The binder, a nanobody, covered a largely hydrophobic surface on large ribosomal subunit protein uL10 from Chloroflexota. The patch ran from short strands across a helix and a loop to a further, leucine-rich helix, with polar and charged groups scattered around it.

Target sequence: MPITRAKKEALVADLTERSQRAQAIIFTEYRGLTVAEMTDFRRQLREKAPGSVYMVAKNTLLRLALSQAGLPVPEELLTGPTAVLFAEEDPAAAAKTLLAFAKDHELLKVKGGIVTGQIVDEAGIEALSKLPSREELLATLIATIQAPAQKLVMLLQAPQRDLILTLKAYAEQGAE

Starting nanobody: EVQLVESGGGLVQAGGSLRLSCVASGIDSLLLLMAWYRQPPGNERDWVATIYLRTTFYADSVKGRFTVSRDNAKNTLYLQMNSLEPEDTATYYCWDILKEIWGQGTLVTVSS

Computed backbone of the complex, before any changes:
């Protein structure tokens, strides 16, 4: 049975929703990868970057979905057969996993993507992969919060003359 | 080379509002992982807020009063500060964590 207009519209709606939720969308050239390699990559994504989805999609449908999602359409990246990685919760982990896989599988090439609504090239995907994981960032923030005693002591040791000195610093115009 | 320039500081009465801007210049400024810090007079820099991709995090002392946002088209990070208190008096700095670059700072004074 031929694919109906309704099925195409459902595919575009699904891609649009994924594009809206994703913090990063990464476009890849996947020609030559076996089904086993694609399955292995999807498995690694489930383990290392949960919530990430890697799918083959037609460029014409991707253009429609990105436009409907209010995102810029990266025409130069949407050439040739495209597989797209939608990274929702931990795009740094998704980018790391993808770049590590691409390093071992020369036929998979990272073309670039859209990160927080901005079109980026492969260097931008590499920058994304260097971000700390969400867990590492949260641990750093918790450590910062767990130092309130030092902050309180320093506030108690800051005499009121510091406010006067601060007000003098504001008056850089015509200041001494 | 990436440079960060803060602006929008000044003198404001308690209960007032200010919006700070941090404009990034240079090649490949994505503002993916950015933070606001403040240095009260005579004290060390304290963490205020962090933006990580689309997610924002706030210190308890500013939660609900301050909001971080980003305008990628202008390469600008914002800190909207509402319901200001004298304890918010400090020099405010933006920090590009990924590039390890600090801005020069903008002074905020909140009078009672």
């Amino acid at each position: 049975m031929p694919i109906t207009r309704a099925k195409k519209e459902a595919l575009v709606a699904d891609l649009t929703e994924r594009s809206q939720r994703a913090q990063a969308i990464i476009f890849t050239e996947y020609r030559g990868l076996t089904v086993a390699e694609m399955t292995d990559f999807r498995r690694q994504l489930r383990e290392k970057a949960p919530g990430s989805v890697y799918m083959v999609a037609k460029n014409t449908l991707l253009r429609l979905a990105l436009s409907q999602a209010g995102l810029p359409v990266p025409e130069e990246l949407l050439t040739g057969p495209t597989a797209v990685l939608f990274a929702e919760e931990d795009p740094a982990a998704a980018a790391k996993t993808l770049l590590a896989f691409a390093k071992d599988h020369e036929l998979l090439k990272v073309k670039g993507g859209i990160v927080t609504g901005q079109i980026v090239d492969e260097a931008g995907i590499e920058a994304l992969s260097k971000l700390p994981s969400r867990e590492e960032l949260l641990a750093t923030l918790i450590a910062t919060i767990q130092a309130p005693a030092q902050k309180l002591v320093m506030l108690l040791q800051a005499p009121q003359r510091d406010l006067i000195l601060t007000l003098k610093a504001y008056a850089e115009q015509g200041a001494e | 080379e990436v440079q960060l320039v803060e602006s929008g500081g000044g003198l404001v009465q308690a209960g007032g509002s200010l919006r700070l801007s941090c404009v990034a210049s240079g090649i490949d400024s994505l503002l993916l992982l950015m933070a606001w810090y403040r240095q009260p007079p005579g004290n060390e820099r304290d963490w205020v807020a962090t933006i990580y991709l689309r997610t924002t995090f706030y210190a308890d002392s500013v939660k609900g009063r301050f909001t971080v946002s980003r305008d990628n088209a202008k390469n600008t990070l914002y800190l909207q500060m509402n319901s200001l208190e004298p304890e918010d008096t400090a020099t405010y700095y933006c920090w590009d964590i990924l590039k390890e670059i600090w801005g020069q700072g903008t002074l905020v004074t909140v009078s009672s």

Nothing was measured: all structures and outcomes came from a structure prediction model. Residues are numbered sequentially along each chain, without an antibody scheme. Each variant was built on and compared with the template, meaning the best design up to that point.

## Ser29 to Gly

Binder Ser29, in CDR1, had no consistent contact with the target and was replaced by Gly. Predicted binding was essentially unchanged, and the starting design remained the template. Gly29 found no partner either, although the binder's framework Asn72 now met target Gln118.

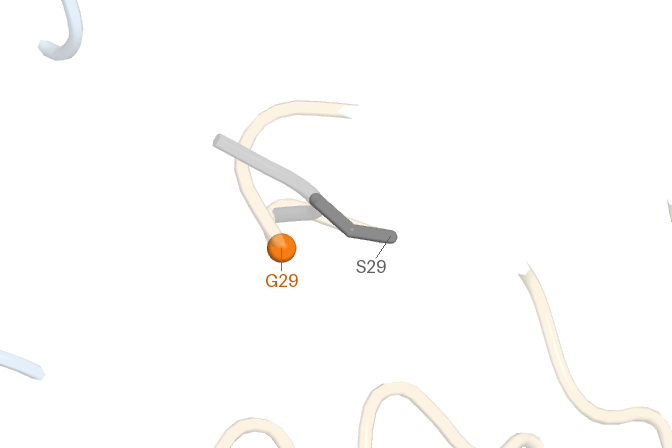
Ser29 to Gly, with no target residue near enough to draw; close-ups show old side chains in gray, new ones in orange and target residues in blue. Here and below, any dashes link polar atoms that lie close in one sampled model; the text follows the consensus of the predictions, so the two can differ.

## Leu98 to Tyr

In CDR3, binder Leu98 lay against target Lys130 and Leu131 and was changed to Tyr. The variant ranked about level with the template and was not kept. Tyr98 touched the same residues, suggesting that the ring merely did the leucine's job.

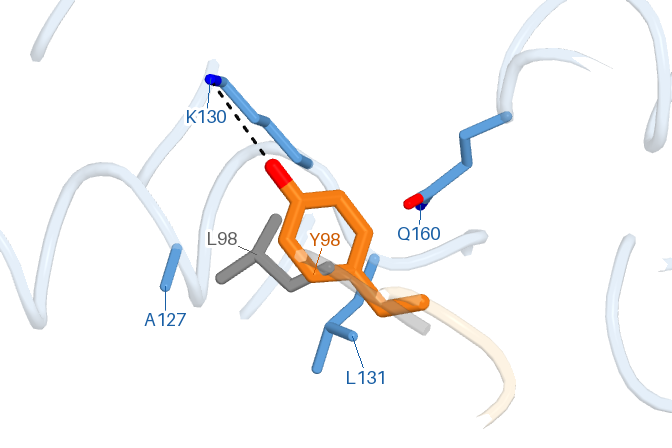
Leu98 to Tyr, with target Ala127, Lys130 and Leu131.

## Leu33 to Tyr and Leu53 to His

This variant changed binder Leu33 to Tyr and Leu53 to His. Leu33, in CDR1, had rested on target Leu131, Pro132 and Leu137, and Leu53, in CDR2, on target Gln23, Pro91, Thr116, Leu128 and Leu131. The predicted loss was large, and the pair was discarded. The binder could no longer be placed reliably. Rigid, more polar rings probably suited this greasy surface badly, but neither could be blamed individually.

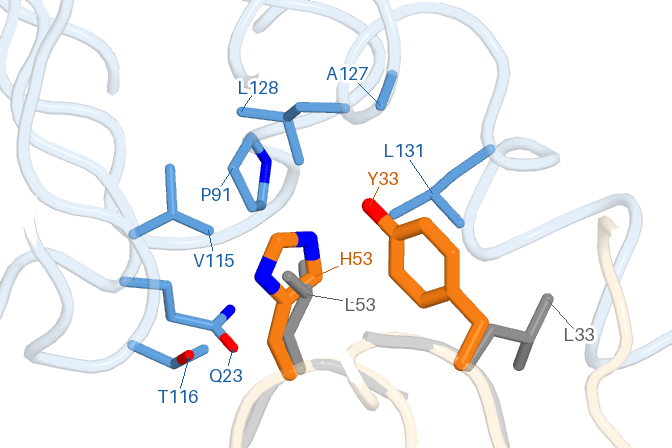
Leu33 to Tyr and Leu53 to His, laid onto the template's pose, with target Gln23, Pro91, Thr116, Leu128 and Leu131.

## Tyr52 to Phe

Binder Tyr52, in CDR2, contacted target Leu131 and Leu137 and hydrogen-bonded to the backbone of Pro132. With Phe in its place, the design ranked lower and was set aside. Its placement was too uncertain for contacts to be read. Perhaps a rigid ring sat poorly here without a hydroxyl to anchor it.

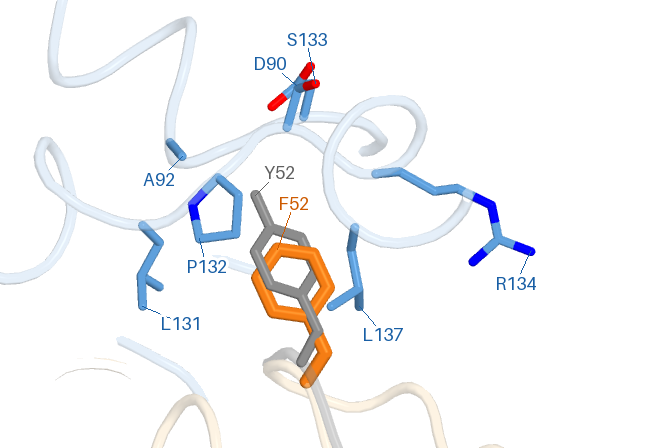
Tyr52 to Phe, with target Leu131, Pro132, Arg134 and Leu137.

## Leu32 to Phe

Binder Leu32, in CDR1, sat on target Val115 and Leu131 and was replaced by Phe. The modelled interaction got stronger, and this variant became the template. Phe32 kept those partners and also reached target Ala127 and Leu128. The binder shifted, bringing its Asn72 against target Gln118 and easing its Leu30 off target Val120. The broad, nonpolar ring probably filled the space between strand and helix better than leucine had.

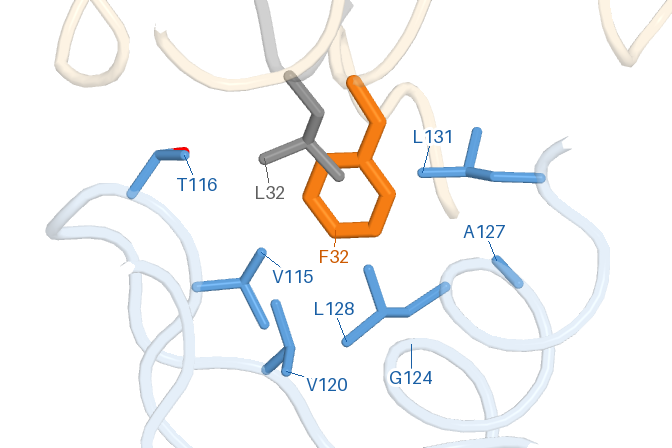
Leu32 to Phe, with target Val115, Ala127, Leu128 and Leu131.

## Leu30 to Thr

Binder Leu30, now only grazing target Gln118, Val120, Gly124 and Ala127, was changed to Thr. There was no clear predicted gain or loss, so the template stood. The binder shifted and Thr30 made no lasting contact, which suggested that the leucine had been contributing little.

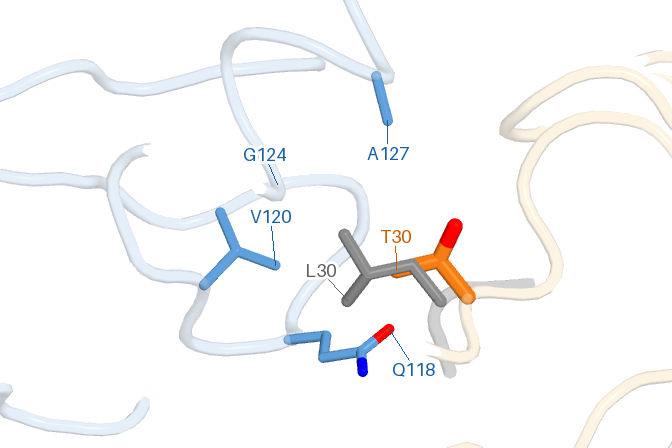
Leu30 to Thr, with target Gln118, Val120, Gly124 and Ala127.

## Leu53 to Met

Met replaced binder Leu53, which was nestled against target Pro91, Thr116, Leu128 and Leu131. Predicted binding was reduced, and Leu stayed. Met53 touched all of these plus target Gln23 and Val115, so the contacts did not explain the loss. A compact, branched side chain may simply have fitted better than a flexible one.

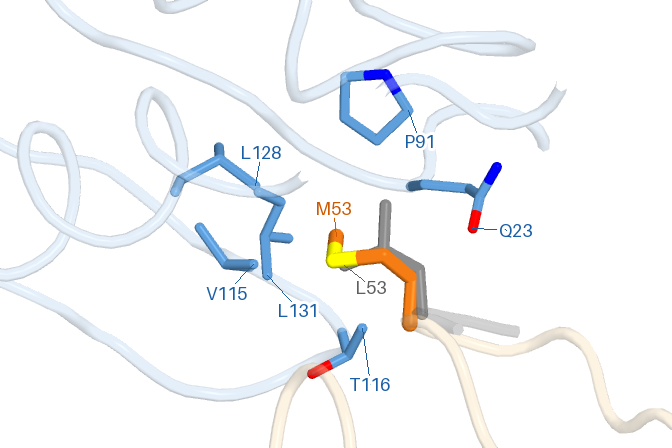
Leu53 to Met, with target Gln23, Pro91, Val115, Thr116, Leu128 and Leu131.

## Thr55 to Glu

Binder Thr55, in CDR2, just brushed target Arg134 and was replaced by Glu. The result was a predicted gain, and the replacement was carried forward. Glu55 lay against Arg134 and formed a salt bridge with it, while binder Phe32 lost touch with target Ala127. The added reach and complementary charge were the likely reason for the gain.

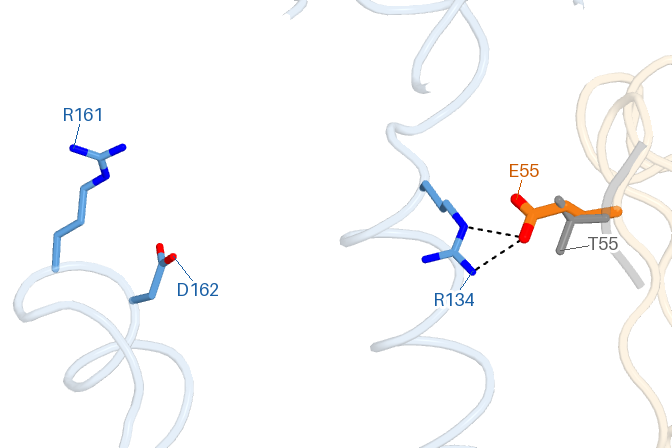
Thr55 to Glu, with target Arg134, Arg161 and Asp162.

## Phe32 to His and Arg54 to Phe

Binder Phe32 was changed to His, and Arg54 to Phe. Phe32 had covered target Val115, Leu128 and Leu131. Arg54, in CDR2, had hydrogen-bonded to the backbone of target Arg21 and Ala22, and leaned on Gln23, bonding to it through its own backbone. The variant ranked far lower and was dropped. His32 no longer reached Leu128, and Phe54 touched target Gln23 and Thr116 without any of those hydrogen bonds. A polar ring on a hydrophobic patch and the missing bonds could both have contributed.

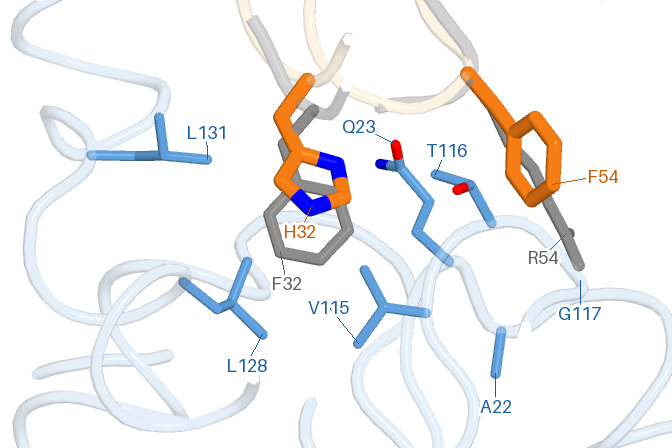
Phe32 to His and Arg54 to Phe, with target Ala22, Gln23, Val115, Thr116, Leu128 and Leu131.

## Leu30 to Ile and Tyr52 to Ser

Here binder Leu30 became Ile and Tyr52 became Ser. Leu30 had skimmed the surface around target Val120, while Tyr52 had pressed on target Leu131, Arg134 and Leu137 and bonded to the Pro132 backbone. The modelled interaction got much weaker, and neither replacement was kept.

Ile30 settled on Val120, but Ser52 scarcely reached Leu137. Binder Arg54 lost its bonds to target Arg21 and Gln23, although binder Phe32, Leu53 and Asn72 gained contacts. The space vacated by the tyrosine was the likeliest cause, though Ser52 was not tested alone.

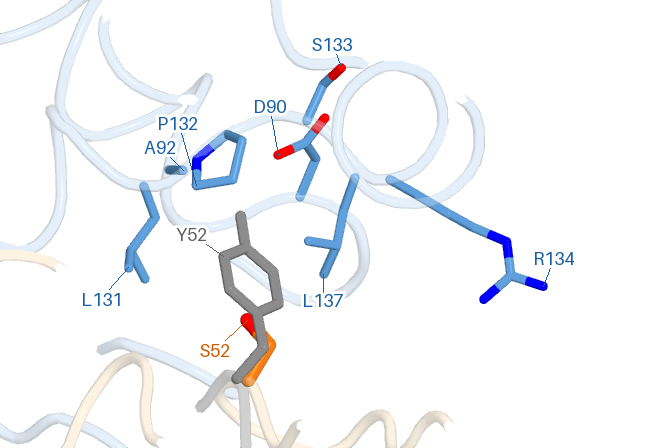
Tyr52 to Ser, with target Leu131, Pro132, Arg134 and Leu137.

## Leu53 to Trp and Arg54 to Pro

Trp replaced binder Leu53, which lay on target Pro91, Thr116, Leu128 and Leu131, and Pro replaced binder Arg54, which bonded to target Arg21, Ala22 and Gln23. Predicted binding was sharply reduced, leaving the template as it was. No trustworthy arrangement of the complex emerged. Trp may have been too bulky, while Pro lacks arginine's hydrogen-bond donors and could have distorted the loop.

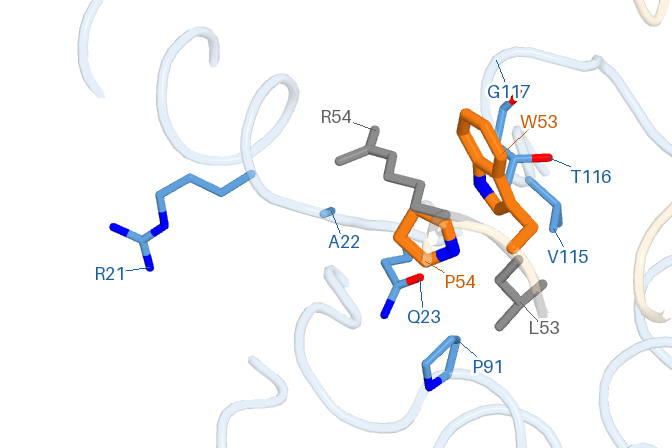
Leu53 to Trp and Arg54 to Pro, laid onto the template's pose, with target Arg21, Ala22, Gln23, Pro91 and Thr116.

## Leu30 to Val and Ile97 to Glu

Binder Leu30, in glancing contact with target Gln118, Val120, Gly124 and Ala127, was changed to Val, and Ile97, a CDR3 residue with no regular target partner, to Glu. This variant ranked higher and became the template.

Val30 only brushed Val120 and Ala127, and Glu97 made no steady contact, so their own contacts did not explain the gain. Elsewhere, binder Phe32 regained target Ala127 and binder Leu98 closed onto target Ala127 and Lys130, while binder Arg54 lost its backbone bond to target Gln23. The pair may have helped neighboring residues settle, but the credit could not be divided.

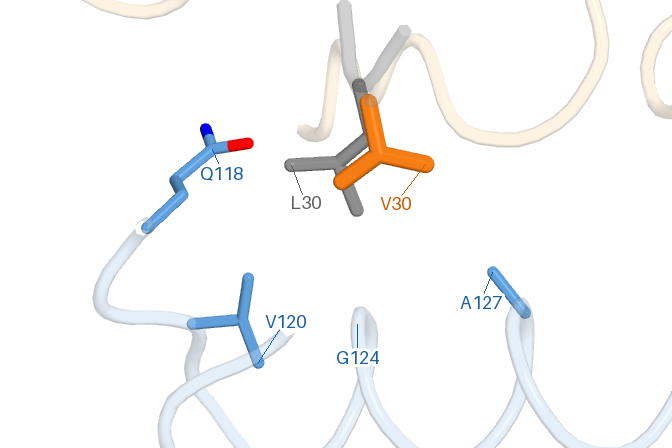
Leu30 to Val, with target Gln118, Val120, Gly124 and Ala127.

## Ser29 to Thr and Phe32 to Met

Binder Ser29, lightly touching target Gln118, became Thr, while Phe32, seated on target Val115, Ala127, Leu128 and Leu131, became Met. A predicted loss followed, and the template was retained. Thr29 had no stable contact, and Met32 kept all the ring's partners. Binder Val30 and Trp47 gained contacts, while Arg54 lost its bond to target Arg21. A flexible chain may have covered the patch less snugly than a flat ring.

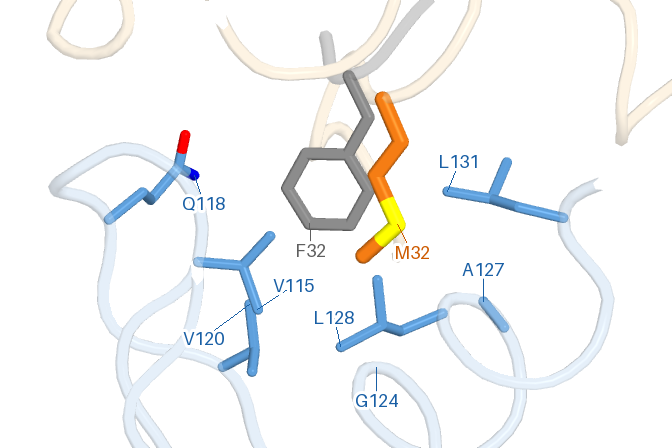
Phe32 to Met, with target Val115, Ala127, Leu128 and Leu131.

## Phe32 to Ile

Binder Phe32, on that same patch, was next replaced by Ile. The modelled interaction got weaker, so Phe remained. Ile32 held target Leu128 and Leu131 but lost Val115 and Ala127, while binder Val30 moved onto target Val120. The smaller side chain apparently could not span the patch.

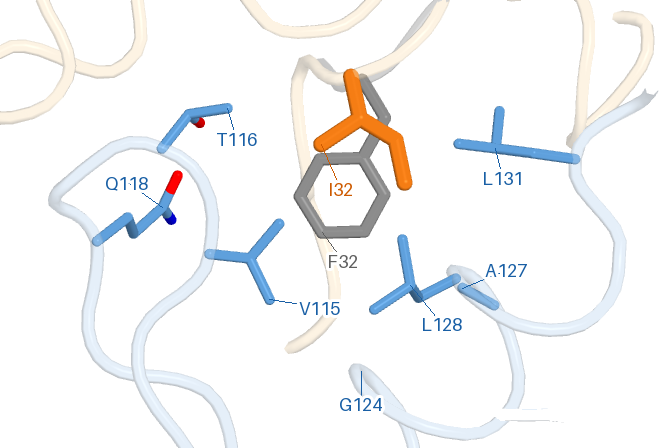
Phe32 to Ile, with target Val115, Ala127, Leu128 and Leu131.

## Ser29 to Thr

Binder Ser29, at the fringe of target Gln118, was changed to Thr on its own. Predicted binding was about the same, and the replacement was not adopted. Thr29 made equally faint contact, which pointed to Met32 as the probable cause of the earlier paired loss.

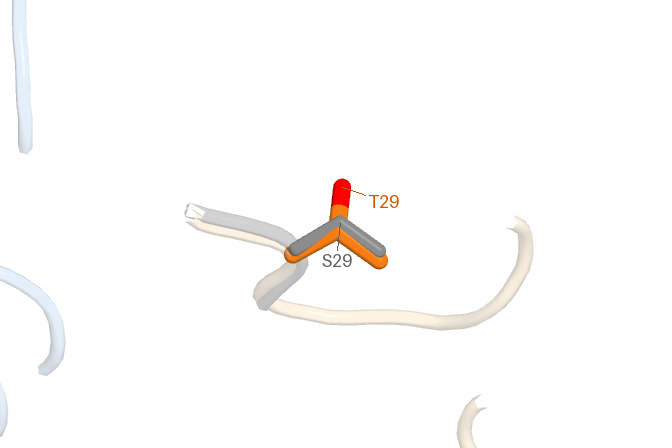
Ser29 to Thr, with no target residue near enough to draw.

## Ser29 to Thr and Tyr52 to Met

This variant combined binder Ser29 to Thr with Tyr52 to Met. Ser29 had grazed target Gln118, and Tyr52 had contacted target Leu131, Arg134 and Leu137 and bonded to the Pro132 backbone. It ranked alongside the template, which was kept. Thr29 still grazed Gln118, Met52 lay on Leu131, Pro132 and Leu137, and binder Phe57 picked up Arg134. The hydrogen bond thus seemed dispensable when a long, pliable side chain could mold itself to the site.

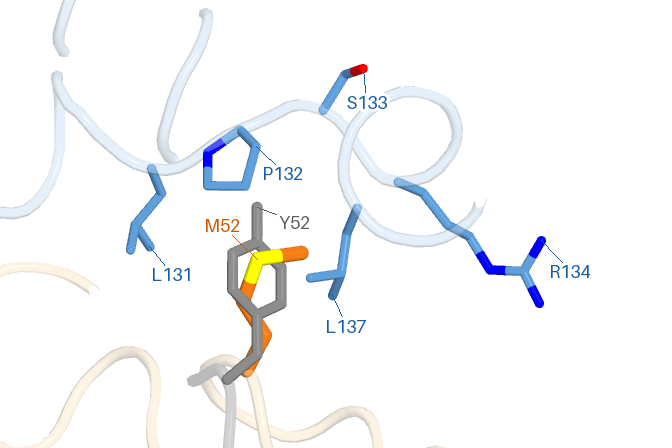
Tyr52 to Met, with target Leu131, Pro132, Arg134 and Leu137.

## Asp28 to Asn

Binder Asp28, in CDR1, sat near the like charge of target Asp121 and was replaced by Asn. The modelled interaction hardly changed, and Asp stayed. Neutral Asn28 just brushed target Asp121 and Ala123, so any repulsion at this edge had probably cost little.

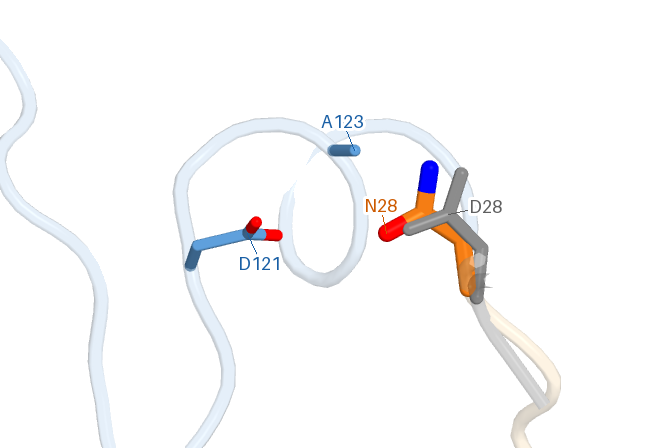
Asp28 to Asn, with target Asp121 and Ala123.

## The final design and what the target favored

The best design was the variant that added Leu30 to Val and Ile97 to Glu on top of Leu32 to Phe and Thr55 to Glu. It ranked far higher than the start, and its interface was confidently predicted.

Final nanobody: EVQLVESGGGLVQAGGSLRLSCVASGIDSVLFLMAWYRQPPGNERDWVATIYLRETFYADSVKGRFTVSRDNAKNTLYLQMNSLEPEDTATYYCWDELKEIWGQGTLVTVSS

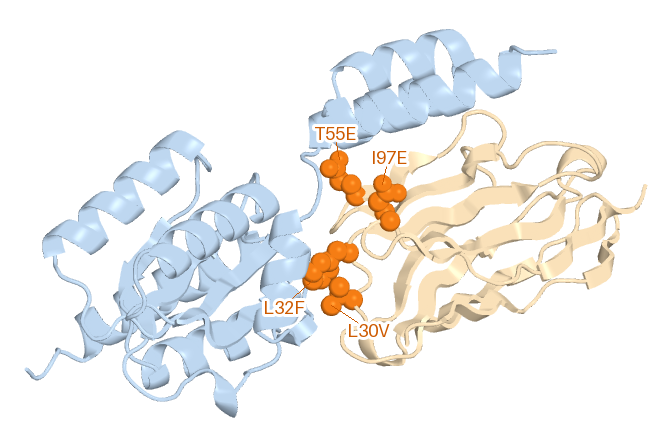
The final complex, with the target in pale blue, the binder in pale orange and side chains that differ from the start as orange spheres.

The predictions favored a hydrophobic cluster around target Leu131, formed by binder positions 32, 33, 52, 53 and 98. Position 32 did best with the broad, nonpolar ring of Phe, and 53 with Leu. Position 52 accepted Tyr, with its hydrogen bond, or flexible Met, and 98 took Leu or Tyr. Binder Trp47 and Phe57, never varied, extended the cover over target Leu137, Leu138, Leu141 and Ile145.

At the rim, the predictions favored binder Glu55 opposite target Arg134, and were consistent with keeping binder Arg54 against the backbone of target Arg21 and Ala22. Binder Val30 and Glu97 helped as a pair, while the replacements at 28 and 29 mattered little.

The choices to avoid, by these predictions, were Ile and probably Met at 32, Phe at 52 and Met at 53. His32, Tyr33, Ser52, His53, Trp53, Phe54 and Pro54 also warranted caution, although each appeared only in a paired variant with a large predicted loss.